The starting design was a helical minibinder of 77 residues, set against a bacterial cyclophilin-like domain-containing protein.

Target sequence: METNSIRLTVKGGKTFTATLSDNSSAEALKELLSKGDVTVEMEDYGNMEKVGPLPTALPRNDRQTSTGPGDIILYQGKYLVIYYSTNSWNFTRIGKIDNADAAQLKSALGRGDVTVTLSSGR

Starting binder sequence: DDLFEAENYDLATAKEVLKELRKRSGHYVLFAAESLANGDYSDEIIDEVRSLSEEQRESLVLMYRASLVIKEYEESQ

This is the structural model for those sequences.
Amino acid sequence: METNSIRLTVKGGKTFTATLSDNSSAEALKELLSKGDVTVEMEDYGNMEKVGPLPTALPRNDRQTSTGPGDIILYQGKYLVIYYSTNSWNFTRIGKIDNADAAQLKSALGRGDVTVTLSSGR
Amino acid sequence: DDLFEAENYDLATAKEVLKELRKRSGHYVLFAAESLANGDYSDEIIDEVRSLSEEQRESLVLMYRASLVIKEYEESQ
Repeated sequence: METNSIRLTVKGGKTFTATLSDNSSAEALKELLSKGDVTVEMEDYGNMEKVGPLPTALPRNDRQTSTGPGDIILYQGKYLVIYYSTNSWNFTRIGKIDNADAAQLKSALGRGDVTVTLSSGR
Repeated sequence: DDLFEAENYDLATAKEVLKELRKRSGHYVLFAAESLANGDYSDEIIDEVRSLSEEQRESLVLMYRASLVIKEYEESQ
């Protein structure tokens, strides 16, 4: 069952699935995960997002992008961003977390730093 | 307010300034401030600074100051 899906597991918490965007950045992330899980140490910014570095740079497809809860973003090719609120900036869209609203995401991700593991959608 | 207006940032103050400003700012503001503090004045970084709102630029200045203090401390270790 190979799809454009990935899993996000919050350390000590829930696992979400996410649907990947149709672009080279999302494909590169999927390829990276085919080689093993990626754990990202993330920090909270602006009470809107969690941000942390990927182990390698991915292709950029930056454009002015409005984000909302569940949006998964690549910033400058290296930083993974998970939104639980709204923002707008020159971003690369990677995907969106399935079936979760802002309250569920904020609760699951917590108020401060968070460790998130990305894995293949199988 | 008193935290941000301190005349001299020691290391602890610089860290607290960044911690508080992260609560108010998108990550790209801090990334730009840290890049500038590390001497990265590439066209991309300059363009990002130019795209900031007035409020975001106010945060950038404070984040830049704090980042310089942290950089200086780290280089002295």

Nothing here was measured at the bench: every structure and every outcome was computed.

The binder lay across a patch of target strands and loops rich in aromatic residues. Its second helix supplied the center of the interface, with H27, Y28, L30 and F31 resting among the target's Y45, Y75, Y79, W89 and F91. On one flank, binder R22 formed a salt bridge with target E43, and the backbones of binder R22 and S25 hydrogen-bonded to that of target G46. On the other, E44 of the third helix paired with target R60, while binder E48, S51 and L52 gathered around target W89.

The first candidate, S25F, was predicted to destabilize the complex severely. Serine 25, in the loop between the binder's first two helices, had held target G46 through its backbone, and with phenylalanine the binder could no longer be placed reliably. A backbone bond needs no particular side chain, so that contact did not explain the loss.

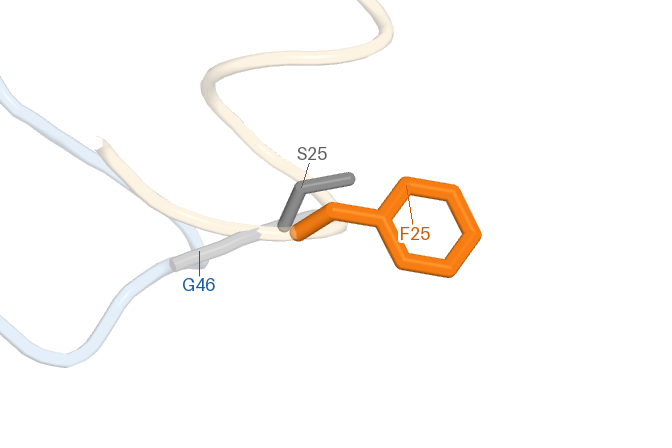
S25F laid onto the earlier pose near target G46, with the old side chain in gray, the new one in orange and the target in blue. Here and below, any dashes link polar atoms that lie close in one sampled model; only those that persist from model to model count as bonds in the text.

H27R/F31E also brought a large predicted loss, leaving the binding position uncertain. The histidine had nestled among target Y45, V51, Y75, V81 and F91 and hydrogen-bonded to target E49, while the phenylalanine had leaned on target Y75, Q76 and Y79. Flexible, charged side chains may suit this largely nonpolar surface poorly, though neither substitution could be blamed alone.

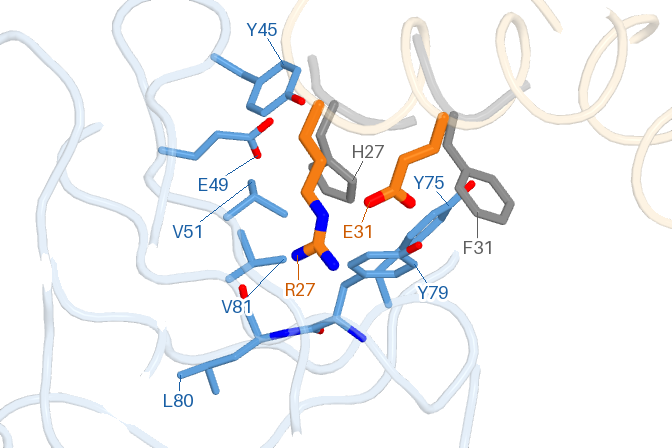
H27R/F31E overlaid on the earlier pose, among target Y45, E49, V51, Y75 and Y79.

L30E was predicted to stabilize the complex and became the working design. On the second helix, leucine had simply rested against target Y45. Glutamate kept that contact and added a hydrogen bond to the same residue. Tyrosine offers both a ring and a hydroxyl, so a side chain with a short carbon stem and a polar tip probably made fuller use of it.

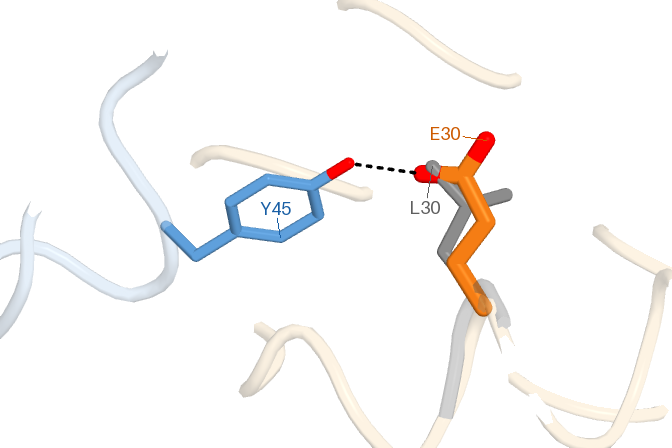
L30E beside target Y45.

With H27T/E30L came a large predicted loss. No dependable arrangement remained in place of the histidine's broad contacts and the glutamate's bond to target Y45. Since the starting design had docked with leucine at position 30, suspicion fell mainly on threonine, which may be too small to fill the space of a ring.

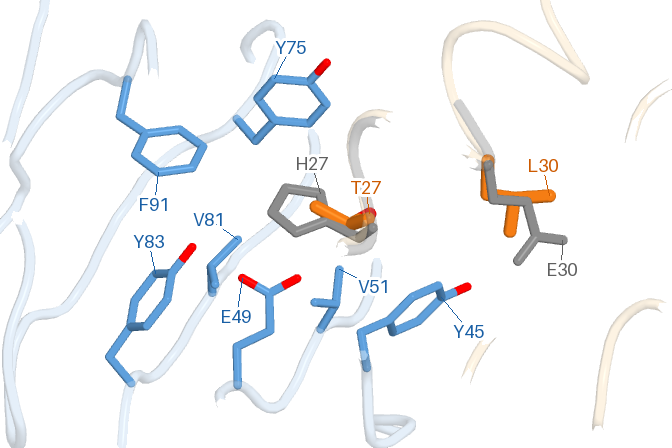
H27T/E30L with target Y45, E49, V51, Y75 and F91.

S25M gave a predicted loss. The binder's loop kept its backbone hydrogen bond to target G46, and the longer methionine found no new partner, so the contacts offered no clear cause.

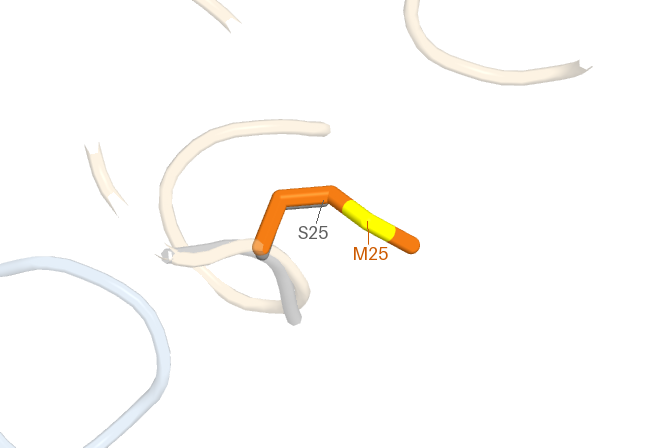
S25M, with no target residue near enough to be drawn.

Tyrosine at the same position, S25Y, was predicted to destabilize the complex greatly. Where the serine version had sat against target G46, this one had no well-defined placement. Bulk in the loop seemed unwelcome in the design as it then stood.

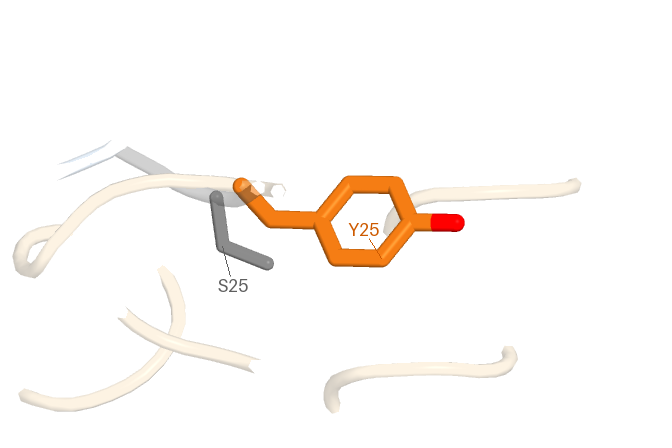
S25Y superimposed on the earlier pose, with no target residue close enough to show.

The candidate E44N produced a large predicted loss. Glutamate on the third helix had formed a salt bridge with target R60, although it also lay near the negative charge of target D62. Neutral asparagine left the docking unresolved, which suggested that the attraction was worth more than relief from the repulsion.

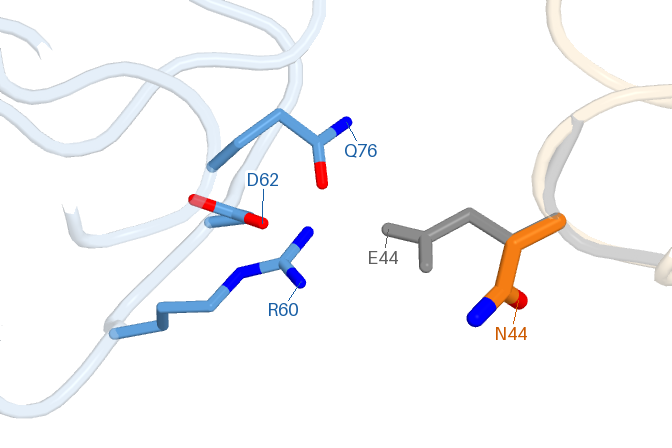
E44N placed on the earlier pose, near target R60, D62 and Q76.

F31M was predicted to destabilize the complex. Methionine still reached target Y75 and Y79 from the second helix, but it gave up the phenylalanine's contact with target Q76. A flat, rigid ring probably covered this surface better than a narrow, flexible chain.

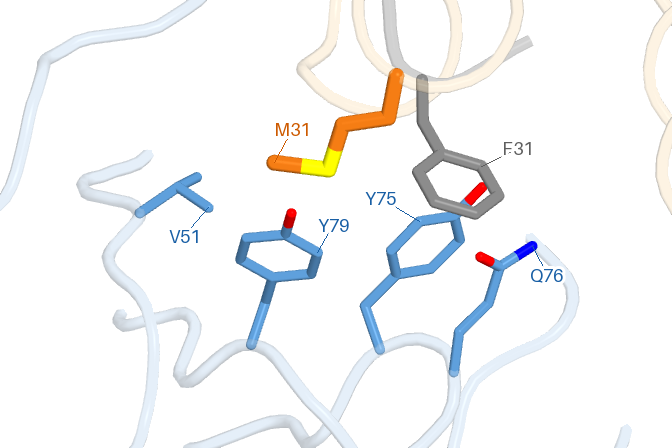
F31M among target V51, Y75, Q76 and Y79.

For E44I, the prediction was a heavy loss. Isoleucine had no charge with which to replace the salt bridge to target R60, and the binder found no convincing position. A polar and a nonpolar replacement had now fared alike, pointing to the glutamate's charge, and perhaps its reach, as the useful feature.

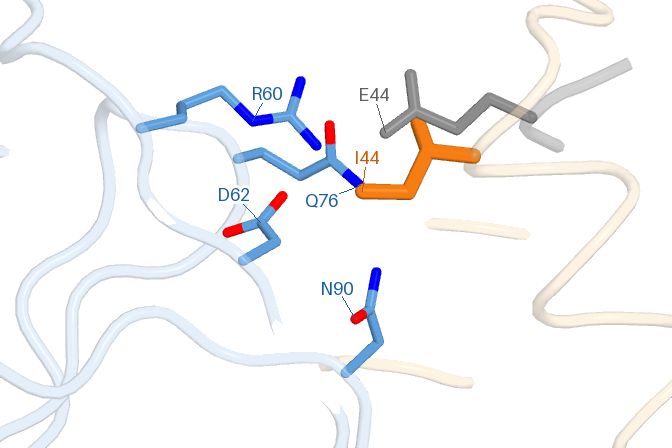
E44I laid onto the earlier pose, with target R60, D62, Q76 and N90.

Y28L/F31I was predicted to be strongly destabilizing. Binder Y28 had lain against target Y75, W89 and F91 and hydrogen-bonded to target N87, while binder F31 had covered target Y75, Q76 and Y79. With both rings gone from the second helix, the pose became unreliable. Hydrophobicity alone was apparently not enough, though the share of each substitution was unknown.

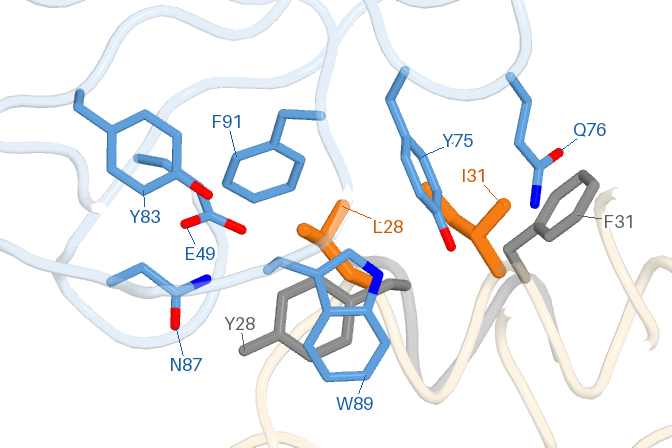
Y28L/F31I with target Y75, Q76, N87, W89 and F91.

H27F delivered a predicted gain and joined L30E in the working design. Phenylalanine kept the contacts with target Y45, V51 and Y75 and the backbone hydrogen bond to target E49. It gave up the histidine's side-chain bond to that glutamate and its contacts with target V81 and F91, but reached target Y79. Elsewhere, binder R22 gained a hydrogen bond to target Y45, binder Y28 lost its bond to target N87, and binder E48 stopped packing against target Y75. A nonpolar ring among tyrosines and a valine plausibly outweighed what was surrendered.

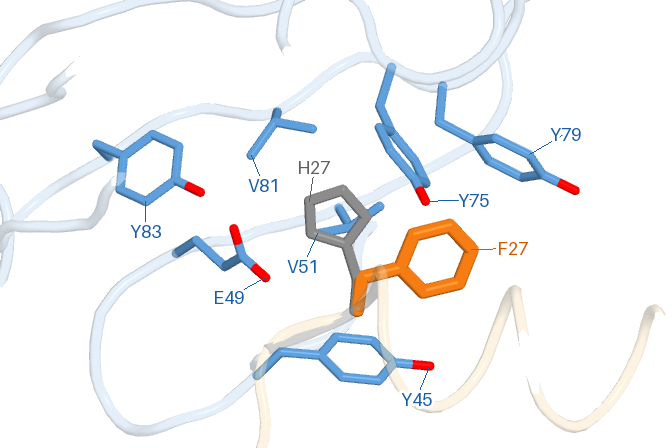
H27F surrounded by target Y45, E49, V51, Y75 and Y79.

S51Q left predicted stability about where it was and was not kept. At the end of the third helix, serine and glutamine both rested on target W89, and the extra length found no further partner.

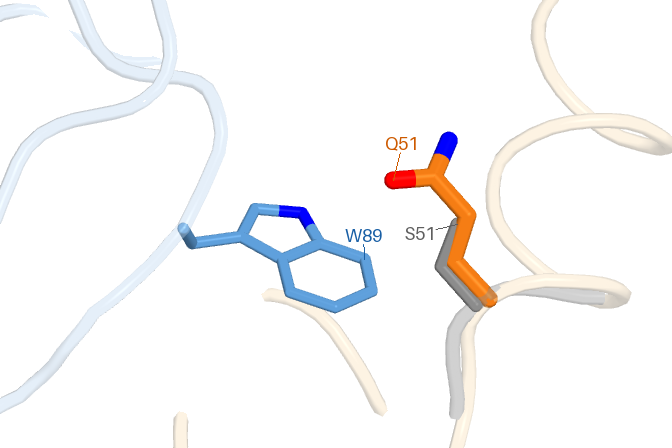
S51Q next to target W89.

S25F, tried again on the current working design, made no appreciable difference to the prediction and was set aside. The backbone bond to target G46 survived this time. The same substitution had been very costly in the starting design, so perhaps F27 and E30 now anchored the binder well enough to tolerate it. The effect of a substitution can depend on the sequence around it.

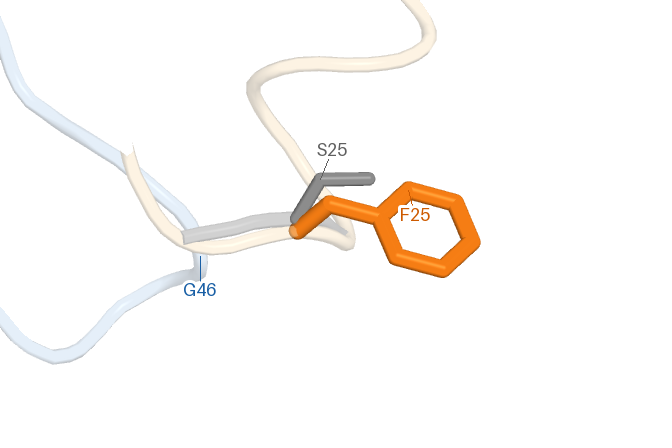
S25F beside target G46.

G26P/S51Q was predicted to stabilize the complex, and both substitutions were carried forward. Glycine in the binder's loop had only grazed target Y45, M48 and E49; proline did the same and also brushed target N87. Position 51 stayed on target W89. The clearer changes lay elsewhere: binder Y28 recovered its hydrogen bond to target N87, binder E44 gained one to target Q76, and binder E48 again nestled against target Y75. Because S51Q alone had been neutral, proline was the likelier cause, possibly by stiffening the loop leading into the second helix.

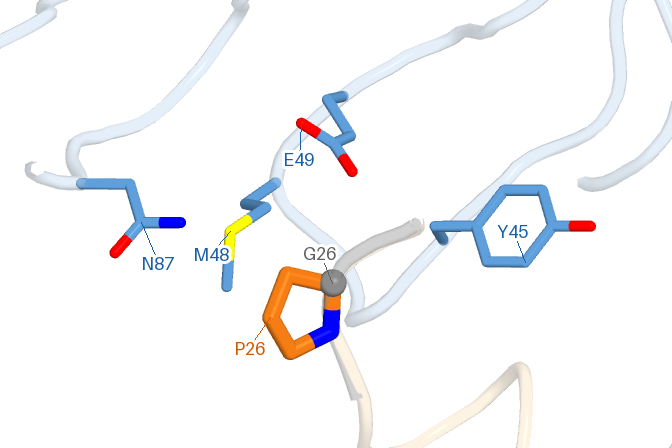
G26P near target Y45, M48, E49 and N87.

A large predicted loss followed Y28R. Arginine still lay against target Y75 and W89, but lacked the tyrosine's contact with target F91 and its bond to target N87. The damage spread, as binder E48 lost its packing with target Y75 and a hydrogen bond to target W89, and binder L52 parted from that tryptophan. The tyrosine ring may have helped seat this whole side of the interface.

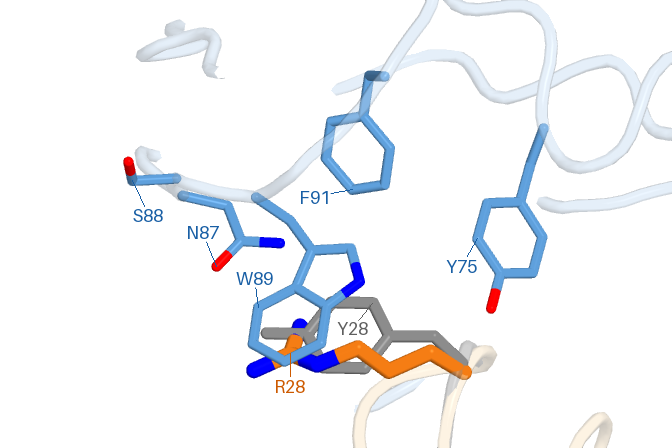
Y28R with target Y75, N87, S88, W89 and F91.

P26I/E44Y was predicted to destabilize the complex sharply. Isoleucine made firmer contact with target M48 than proline had, and tyrosine both bonded to and leaned on target Q76. However, the salt bridge to target R60 disappeared, along with binder Y28's bond to target N87 and binder E48's packing against target Y75. The result fitted the earlier losses at position 44, but removing the proline may also have contributed.

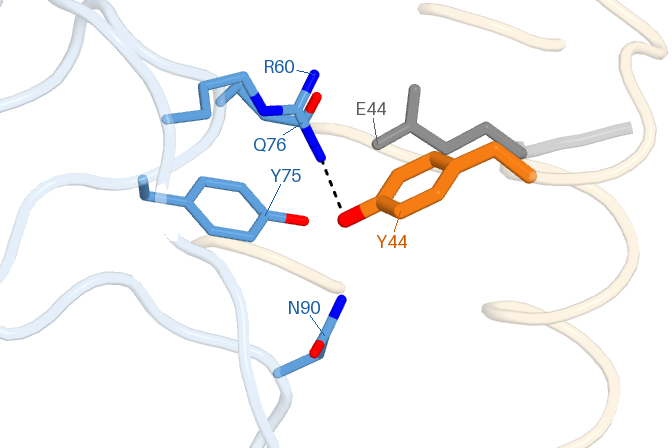
E44Y among target R60, Y75, Q76 and N90.

The reversion Q51S was predicted to be roughly neutral, so glutamine stayed. Serine maintained the contact with target W89, although binder E44 lost its hydrogen bond to target Q76. This candidate retained the proline without the glutamine, which supported G26P as the source of their joint gain.

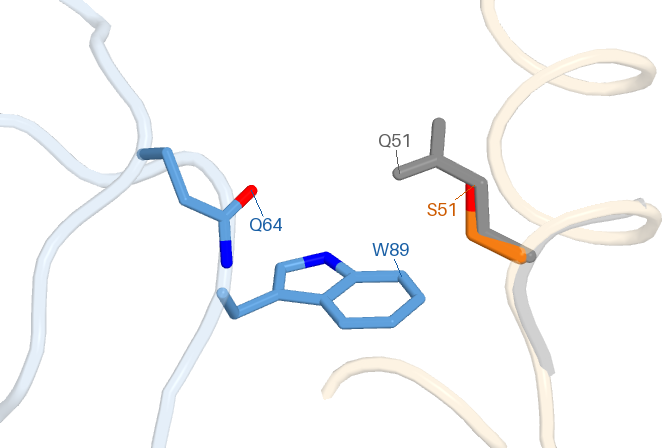
Q51S with target Q64 and W89.

K23R yielded neither a predicted gain nor a loss and was not adopted. On the first helix, lysine and arginine alike only skimmed target G46 and N47, so exchanging one positive side chain for another at this edge probably changed little.

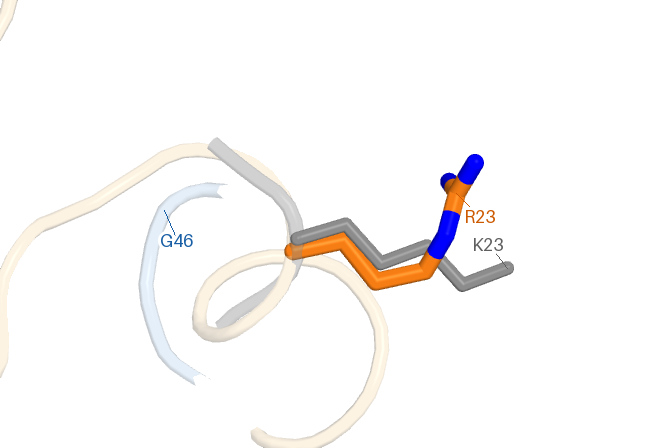
K23R near target G46.

S25D/Y28R came with a large predicted loss. Aspartate preserved the backbone bond to target G46, while arginine again failed to engage target N87 and F91. Binder E44 lost its bond to target Q76, and binder E48 lost its packing with target Y75 and its bond to target W89. Y28R had been very damaging by itself, so the aspartate's effect could not be judged.

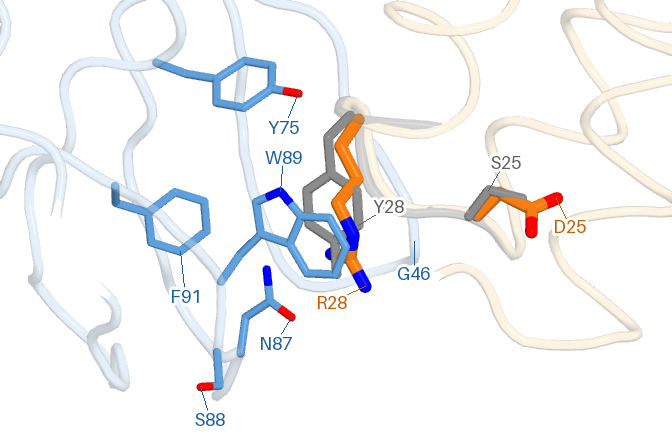
S25D/Y28R with target G46, Y75, N87, W89 and F91.

The best design overall carried G26P/H27F/L30E/S51Q. It represented a large predicted gain over the start, and its interface was modelled with confidence.

Final binder sequence: DDLFEAENYDLATAKEVLKELRKRSPFYVEFAAESLANGDYSDEIIDEVRQLSEEQRESLVLMYRASLVIKEYEESQ

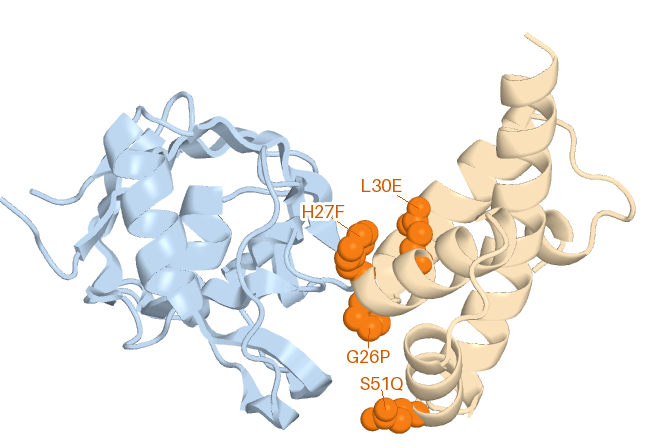
The whole final complex, with the target in pale blue, the binder in pale orange and the side chains that differ from the start as orange spheres.

Against this target, the predictions favored an aromatic face on the binder's second helix: phenylalanine at 27 among target Y45, V51, Y75 and Y79, tyrosine at 28 against target W89 and F91 with a bond to target N87, and phenylalanine at 31 over target Y75, Q76 and Y79. Around that core they favored glutamate at 30 to bond with target Y45, glutamate at 44 to pair with target R60, and proline at 26 in the loop. Binder R22, E48 and L52 also carried contacts in the final model, though they were never varied, while position 23 accepted lysine or arginine and position 51 serine or glutamine.

The predictions argued against trading the central rings for small, aliphatic or charged side chains, and against removing the negative charge at binder position 44. They also favored leaving serine at 25, where the contact ran through the backbone and larger side chains were at best tolerated.